Student: What is the target, and where does the binder sit?

Tutor: It is a bacterial DUF2089 domain-containing protein, possibly just one domain of it. The site is mostly helical, with hydrophobic side chains flanked by acidic and basic ones.

Student: The target sequence is: MDWFYELDEEDRNFIKQFVLSSGSLRELAKIYGISYPTVRLRLDRLIEKIKLRDKDAKNQFEVKMMQMVIDEKIDLETAKNIISLHREDKKND

The starting binder, a nanobody, is: DVQLQESGGGLVQAGGSLRLSCAASGSFDNFFFSGWWRQAPGKEREFVARIDLAGDTELADSVKGRFTISIDSAENTLALQMNRLKPEDTAVYYCFAKGVSGYWGQGTQVTVSS

Predicted structure:
């Protein structure tokens, strides 16, 4: 998983602690002696980092499809169907 | 891993000002909070100031109204502005950042002469 290794060690350790707490932000806030909004903000920023790194791998296909619609090479409905079929194929991988 | 480096310490006369900076090898946005502790000779390390990820700050009573803590996200630095310095402020000042782990800098000497 390229996205996981592209994170820094603090981000990877936070993922581990989040899983060990069964996804409880209230438990993490208690453990670290911080407010719930602080731990929520930390998680939200991590989610954005993951989406960016994972989006580059996943979304290049969809970006190219939408460029073809803009260039009038395919219509929008065809692009939606192709994207949907591609998502189903990746789901089975 | 994360490394913290303080700068801006030195010798200043009472009533003067100094600005400490702390640079990190990782983003300050990755920590729950960051701050400054200090240690005078023969004393225990004591809390000075902290700022959390949401931007909320806390200062020790002995420095309230004189010190200000801030993060410059663009420069990725933690700063401590110290005004109206007193000889009692003489100490080694340490940068601290707390995420899942805690990280300390090596310290910078601040000496306030009367």
């Amino acid at each position: 998983m390229d996205w996981f290794y592209e994170l820094d060690e603090e981000d990877r350790n936070f993922i581990k602690q989040f899983v060990l707490s069964s996804g409880s932000l209230r438990e993490l806030a208690k453990i670290y002696g911080i407010s719930y909004p602080t731990v929520r903000l930390r998680l939200d920023r991590l989610i954005e980092k993951i989406k960016l790194r994972d989006k580059d791998a996943k979304n290049q296909f969809e970006v190219k499809m939408m460029q073809m619609v803009i260039d009038e090479k395919i219509d929008l409905e065809t692009a939606k169907n192709i994207i949907s079929l591609h998502r189903e194929d990746k789901k089975n991988d | 891993d994360v490394q913290l480096q303080e700068s801006g310490g030195g010798l200043v006369q009472a009533g003067g000002s100094l600005r400490l900076s702390c640079a990190a090898s990782g983003s300050f946005d990755n920590f729950f909070f960051s701050g400054w502790w200090r240690q005078a000779p023969g004393k225990e390390r004591e809390f000075v100031a902290r700022i959390d990820l949401a931007g909320d700050t806390e200062l020790a009573d002995s420095v309230k109204g004189r010190f200000t803590i801030s993060i410059d996200s663009a420069e990725n630095t933690l700063a401590l502005q110290m005004n109206r310095l007193k000889p009692e402020d003489t100490a080694v000042y340490y940068c601290f950042a707390k995420g899942v782990s805690g990280y300390w800098g090596q310290g910078t000497q601040v000496t306030v002469s009367s």

Tutor: Numbering runs sequentially along each chain, not by an antibody scheme. All structures and binding effects here are computed predictions, not laboratory measurements.

Student: In the binder's CDR3, Val100 packs against target Asn13, Phe14 and Gln17, and its backbone hydrogen-bonds to Glu10. Where does valine 100 to isoleucine stand relative to the start?

Tutor: Ahead in predicted binding, so it becomes the current lead. Ile100 keeps those contacts and also reaches the target's Tyr32. Its extra carbon probably fills the hydrophobic space better.

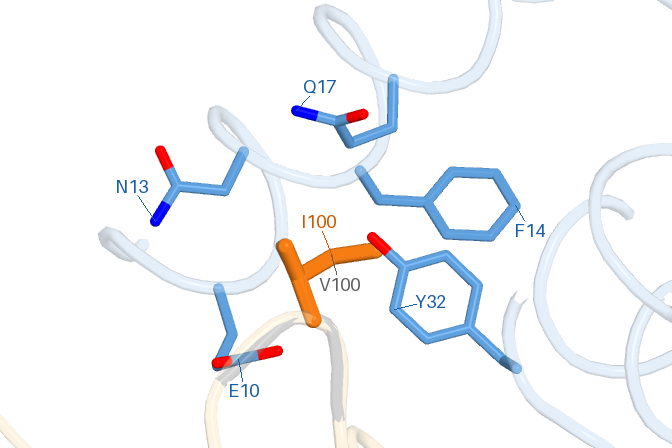
Valine 100 to isoleucine beside target Glu10, Phe14 and Tyr32, with the old side chain gray, the new one orange and target residues blue. The close-ups each come from a single predicted structure, whose polar contacts are dashed; a bond that most other predictions lack is treated as absent in the text.

Student: In CDR1, Asn30 hydrogen-bonds to target Asp8, Lys49 and, through backbone, Arg42, while Phe32 nestles among target Phe14, Tyr32, Ile34, Thr38 and Arg42. CDR2's Ala54 grazes target Thr38 and Leu41. Do asparagine 30 to aspartate, phenylalanine 32 to tyrosine and alanine 54 to lysine together weaken or strengthen the grip?

Tutor: They are predicted to weaken it greatly, and no reliable pose emerges. A negative charge near target Asp8 or a hydroxyl in a hydrophobic pocket could be responsible, but the mutations cannot be separated.

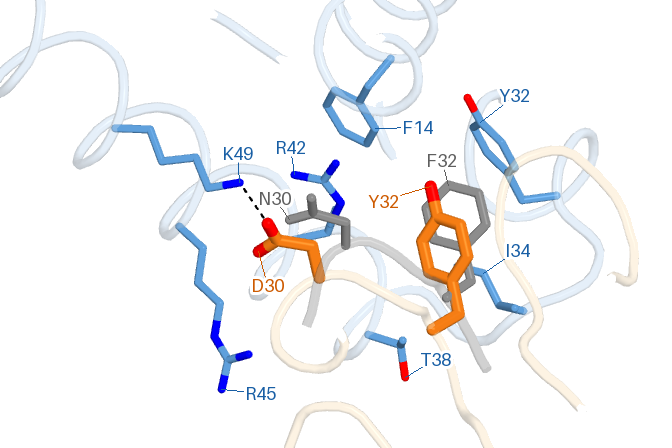
Phenylalanine 32 to tyrosine and asparagine 30 to aspartate, with target Phe14, Ile34, Arg42 and Lys49.

Student: Binder Tyr103 lies against target Glu10 and hydrogen-bonds to it. Does tyrosine 103 to threonine, with alanine 54 to lysine, improve binding?

Tutor: No, predicted binding is much worse. Thr103 makes no lasting contact, Lys54 only brushes target Leu41, and binder Ser101 loses its backbone bond to Glu10. New contacts from binder Asp1 and Asn30 apparently cannot compensate. Threonine may be too short, though the lysine could also contribute.

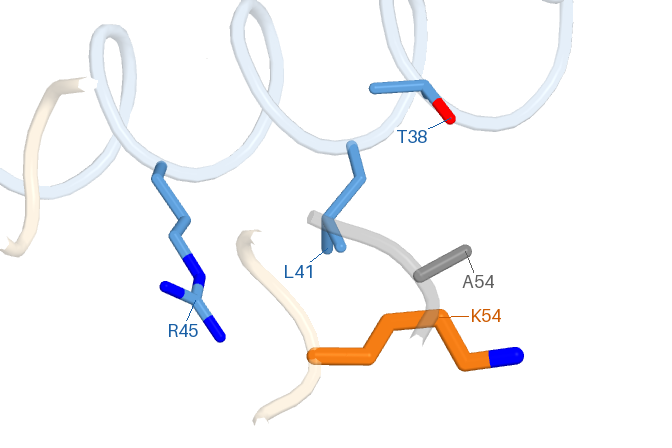
Alanine 54 to lysine, with target Thr38, Leu41 and Arg45.

Student: Take the binder's pocket residue Phe32, Ile100 against target Phe14, and Tyr103 on target Glu10. Where does a mutant with phenylalanine 32 to leucine, isoleucine 100 to leucine and tyrosine 103 to arginine stand?

Tutor: Far behind the current lead in the prediction, with no dependable pose. Arginine might seem to suit a glutamate, but reshaping these packing residues together probably spoils the fit.

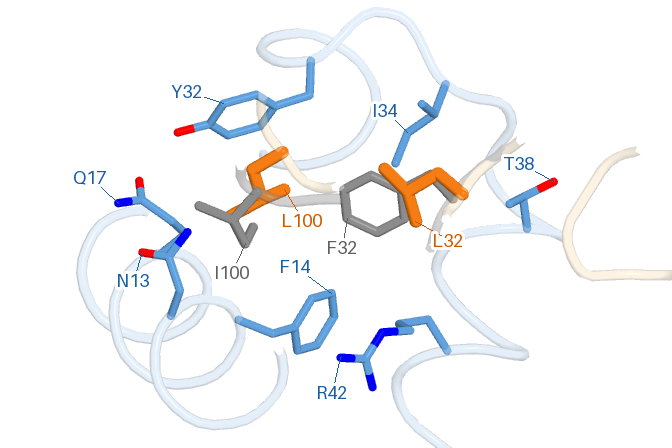
Isoleucine 100 to leucine and phenylalanine 32 to leucine, with target Phe14, Tyr32 and Ile34.

Student: Asp52 in CDR2 hardly touches target Thr38. Does aspartate 52 to glycine weaken or strengthen the grip?

Tutor: It weakens the modelled grip sharply. Gly52 has no consistent target contact, but so small a loss does not explain the result. Perhaps the aspartate supports the loop's shape.

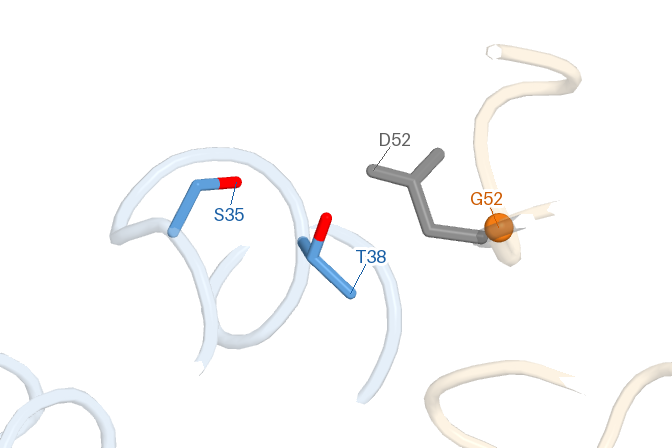
Aspartate 52 to glycine, with target Ser35 and Thr38.

Student: Binder Ser101 makes a backbone hydrogen bond to target Glu10. Does serine 101 to proline improve binding?

Tutor: No, it is predicted to be far worse. Pro101 loses steady contact, plausibly because proline has no backbone NH to donate. Elsewhere, binder Asn30 gains contacts, but Asp29 loses its salt bridge to target Arg45, Leu53 leaves that arginine, and Phe32 parts from target Tyr32.

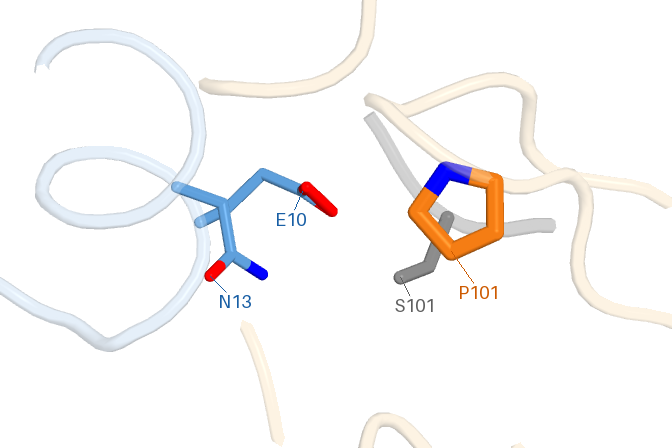
Serine 101 to proline, with target Glu10 and Asn13.

Student: Binder Gly99 just skims target Glu10 and Tyr32, as Asp52 does Thr38. Where does aspartate 52 to tyrosine with glycine 99 to tyrosine stand?

Tutor: Far behind, by prediction, and without a credible pose. The rings may not fit, or may distort their loops. Losing Asp52 was already costly alone, so position 99 cannot be judged separately.

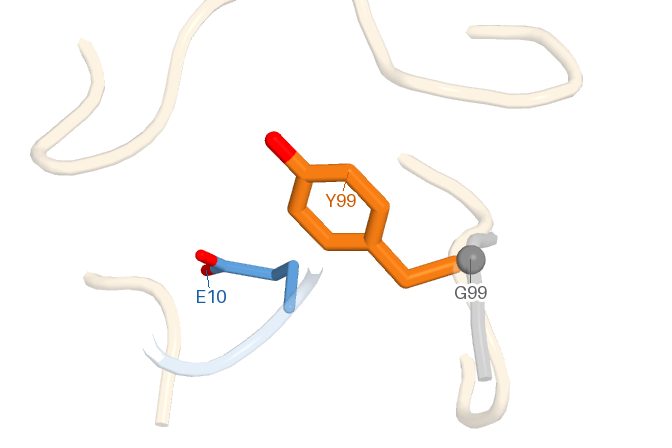
Glycine 99 to tyrosine, with target Glu10.

Student: Binder Asn30 has its hydrogen bonds to target Asp8, Lys49 and Arg42, and Phe33 rests on target Ile34. Do asparagine 30 to valine and phenylalanine 33 to tyrosine weaken or strengthen the grip?

Tutor: They strengthen the predicted grip, and both carry forward into the current lead. Val30 packs against target Asp8 and Glu10 and keeps the backbone bond to Arg42. Tyr33 stays on Ile34, while binder Asp29 switches its salt bridge from Arg45 to Lys49. Packing may be worth more here than exposed hydrogen bonds, though neither mutation is tested alone.

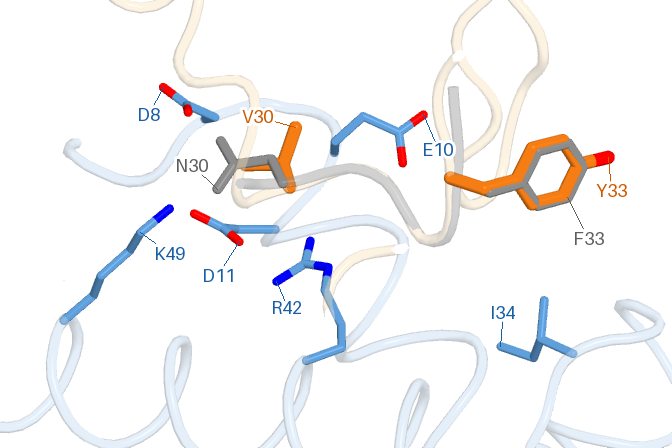
Asparagine 30 to valine and phenylalanine 33 to tyrosine, with target Asp8, Glu10, Ile34 and Arg42.

Student: So binder Asp29 pairs with target Lys49, Ile100 covers the patch around Phe14, and Tyr103 bonds to Glu10. Do aspartate 29 to asparagine, isoleucine 100 to serine and tyrosine 103 to phenylalanine improve binding?

Tutor: No, predicted binding is worse. Asn29 scarcely reaches Lys49. Ser100 adds a hydrogen bond to Glu10 but gives up target Phe14, Gln17 and Tyr32. Phe103 still packs on Glu10 without bonding, and Ser101's bond goes too. Lost hydrophobic packing is one likely cost.

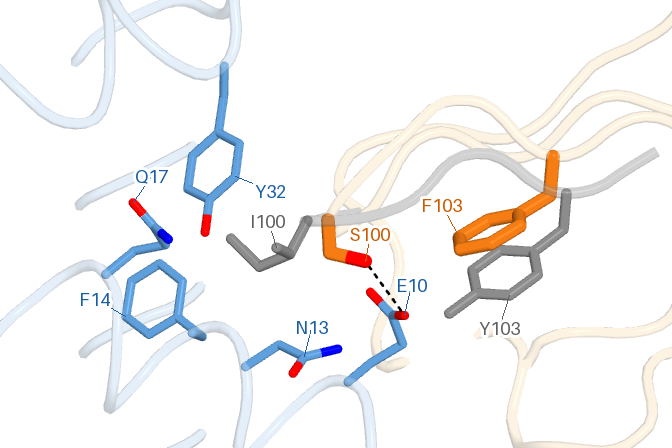
Isoleucine 100 to serine and tyrosine 103 to phenylalanine, with target Glu10, Phe14 and Tyr32.

Student: Back at binder Ser101, with its backbone bond to target Glu10, where does serine 101 to asparagine stand?

Tutor: About level in the prediction, so the current lead stays. Asn101 keeps the bond, which suggests that the main chain does the work.

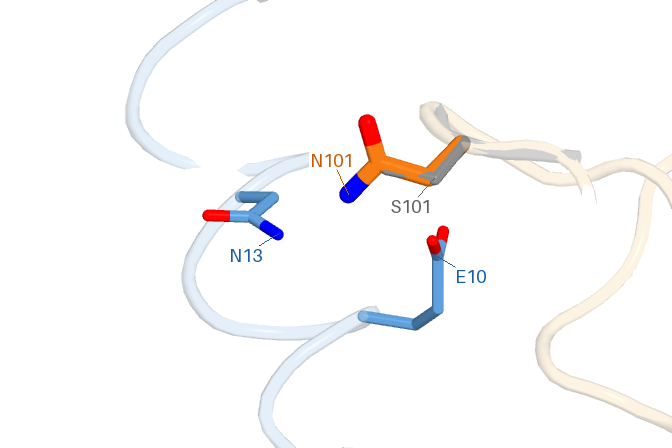
Serine 101 to asparagine, with target Glu10 and Asn13.

Student: At that same contact, does serine 101 to aspartate weaken or strengthen the grip?

Tutor: The predicted grip is much weaker, with no trustworthy pose. Since the similarly sized asparagine is tolerated, repulsion from target Glu10 is the likely cause.

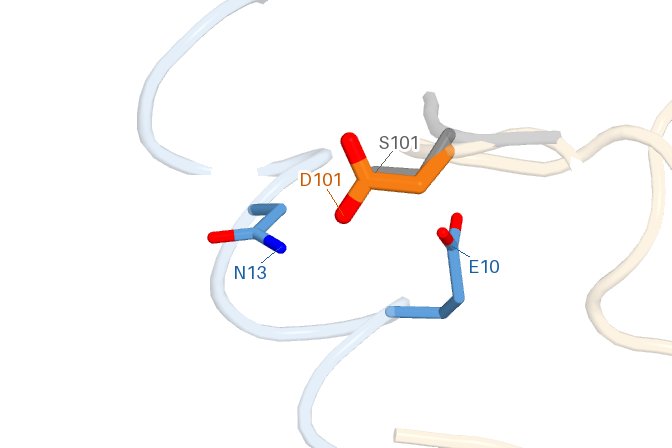
Serine 101 to aspartate, laid onto the earlier design's pose, with target Glu10 and Asn13.

Student: Binder Phe32 still fills the pocket by target Phe14, Tyr32 and Ile34. Does phenylalanine 32 to glycine improve binding?

Tutor: No, computed binding is far worse. Gly32 only skirts the pocket. Binder Tyr33 and Arg50 pick up target Gly33, and Asp52 settles on Thr38, but Ile100 leaves target Phe14, and both it and Ser101 lose their bonds to Glu10. The ring seems to anchor CDR3 as well as its own loop.

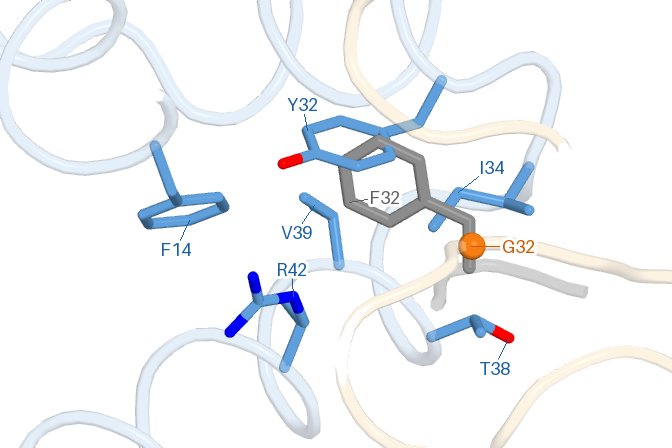
Phenylalanine 32 to glycine, with target Phe14, Tyr32, Ile34 and Arg42.

Student: With binder Phe32 in that pocket and Tyr103 on target Glu10, where does phenylalanine 32 to methionine plus tyrosine 103 to lysine stand?

Tutor: Far behind in predicted binding, with no convincing pose. Flexible chains may be poor substitutes for flat rings, even when one offers a complementary charge. Either mutation could be responsible.

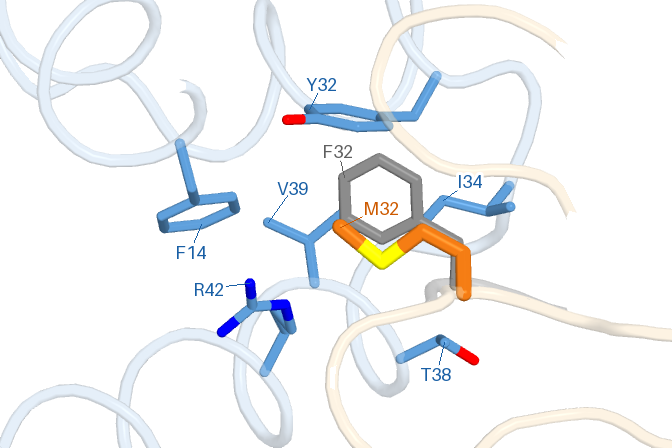
Phenylalanine 32 to methionine, with target Phe14, Tyr32 and Ile34.

Student: Binder Phe32 and Ile100 both touch target Phe14, and Ser101 bonds to Glu10. Do phenylalanine 32 to serine, isoleucine 100 to lysine and serine 101 to histidine weaken or strengthen the grip?

Tutor: They are expected to weaken it severely, and the pose is uncertain. Polar replacements probably leave the hydrophobic patch without a partner, and the histidine's share is unknown.

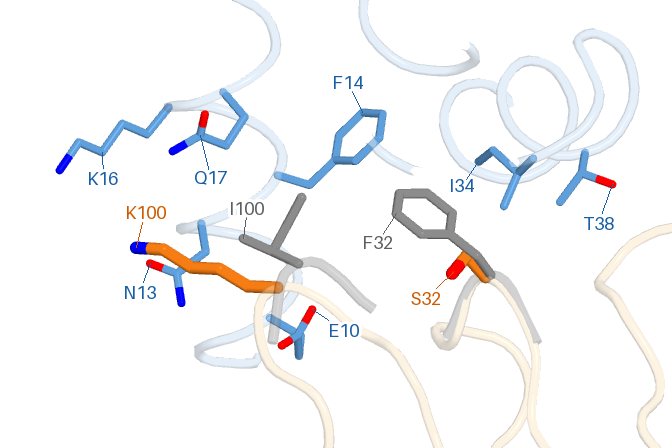
Phenylalanine 32 to serine and isoleucine 100 to lysine, laid onto the earlier design's pose, with target Glu10, Phe14 and Ile34.

Student: Given binder Asp29's salt bridge to target Lys49 and Phe32's pocket contacts, does aspartate 29 to leucine with phenylalanine 32 to tyrosine improve binding?

Tutor: No, the prediction is much worse, again without a reliable pose. Both mutants with tyrosine here fare badly, hinting that the pocket dislikes a hydroxyl, but each carries other mutations.

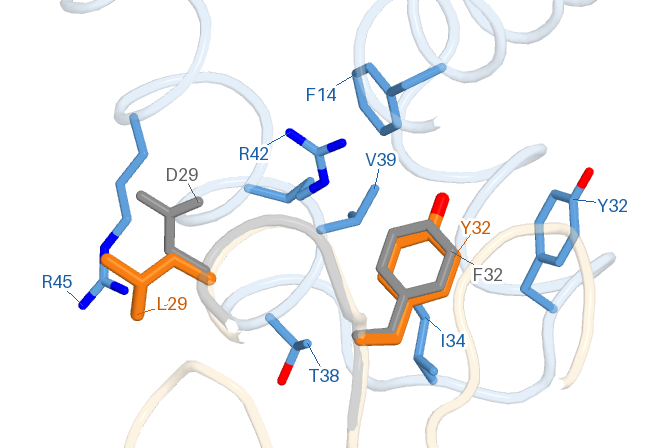
Phenylalanine 32 to tyrosine and aspartate 29 to leucine, laid onto the earlier design's pose, with target Phe14, Ile34 and Arg45.

Student: Binder Asp29 pairs with target Lys49, Ala54 grazes Leu41, and Ser101 bonds to Glu10. Where do aspartate 29 to serine, alanine 54 to glycine and serine 101 to asparagine leave us?

Tutor: Ahead in predicted binding, and all three enter the current lead. Ser29 only brushes target Arg42, Arg45 and Lys49, so the salt bridge appears dispensable. Gly54 still grazes Leu41, and Asn101 keeps the backbone bond. Binder Asp1 no longer sits near the like-charged target Glu9, which may help, but the contacts do not clearly explain the gain. Asn101 alone was neutral.

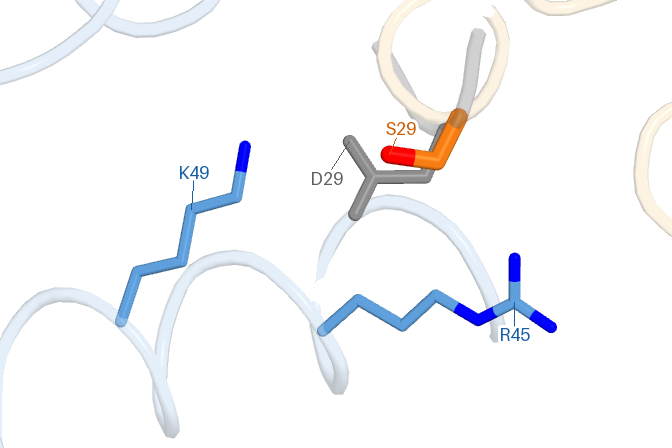
Aspartate 29 to serine, with target Arg45 and Lys49.

Student: In this lead, binder Phe32 has the same pocket contacts. Does phenylalanine 32 to leucine, alone, weaken or strengthen the grip?

Tutor: It weakens the predicted grip greatly. Leu32 retains target Tyr32, Ile34 and Arg42 but loses Phe14 and Thr38. Hydrophobicity alone seems insufficient without the ring's reach and shape.

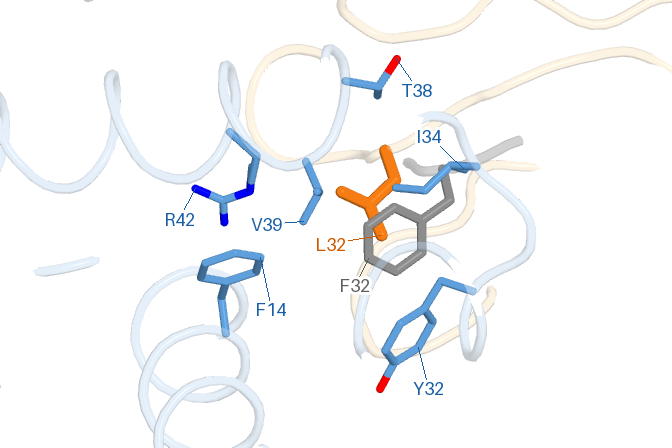
Phenylalanine 32 to leucine, with target Phe14, Tyr32, Ile34 and Thr38.

Student: Which design is best overall?

Tutor: The current lead, with Ser29, Val30, Tyr33, Gly54, Ile100 and Asn101. It is predicted to bind far better than the start, with a confidently modelled interface.

Its sequence is: DVQLQESGGGLVQAGGSLRLSCAASGSFSVFFYSGWWRQAPGKEREFVARIDLGGDTELADSVKGRFTISIDSAENTLALQMNRLKPEDTAVYYCFAKGINGYWGQGTQVTVSS

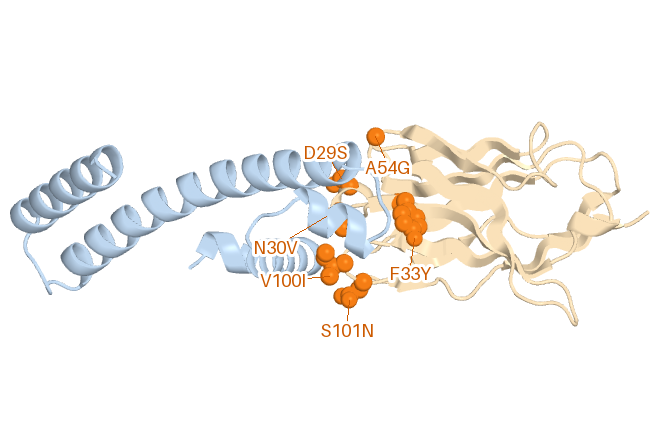
The final complex, target pale blue and binder pale orange, with side chains that differ from the start as orange spheres.

Student: What does this target want from a binder?

Tutor: The predictions favor a hydrophobic center: phenylalanine at binder position 32, in the pocket of target Phe14, Tyr32, Ile34, Thr38 and Arg42, with isoleucine at 100 covering Phe14 and Tyr32. Around them, the best design places Val30 against target Asp8 and Glu10, aromatic Tyr33 on Ile34, and Leu53 on Leu41, Arg42 and Arg45.

They also favor holding target Glu10 with backbone hydrogen bonds from binder positions 100 and 101, plus the ring and hydroxyl of Tyr103. Neutral serine or asparagine suits 101, and small residues suffice at 29 and 54.

They disfavor shrinking Phe32, putting proline or a negative charge at 101, and removing Asp52, however slight its contact. Replacing Tyr103, making 100 polar, or adding bulk at 54 or 99 also looks risky, although that evidence comes only from combined mutations.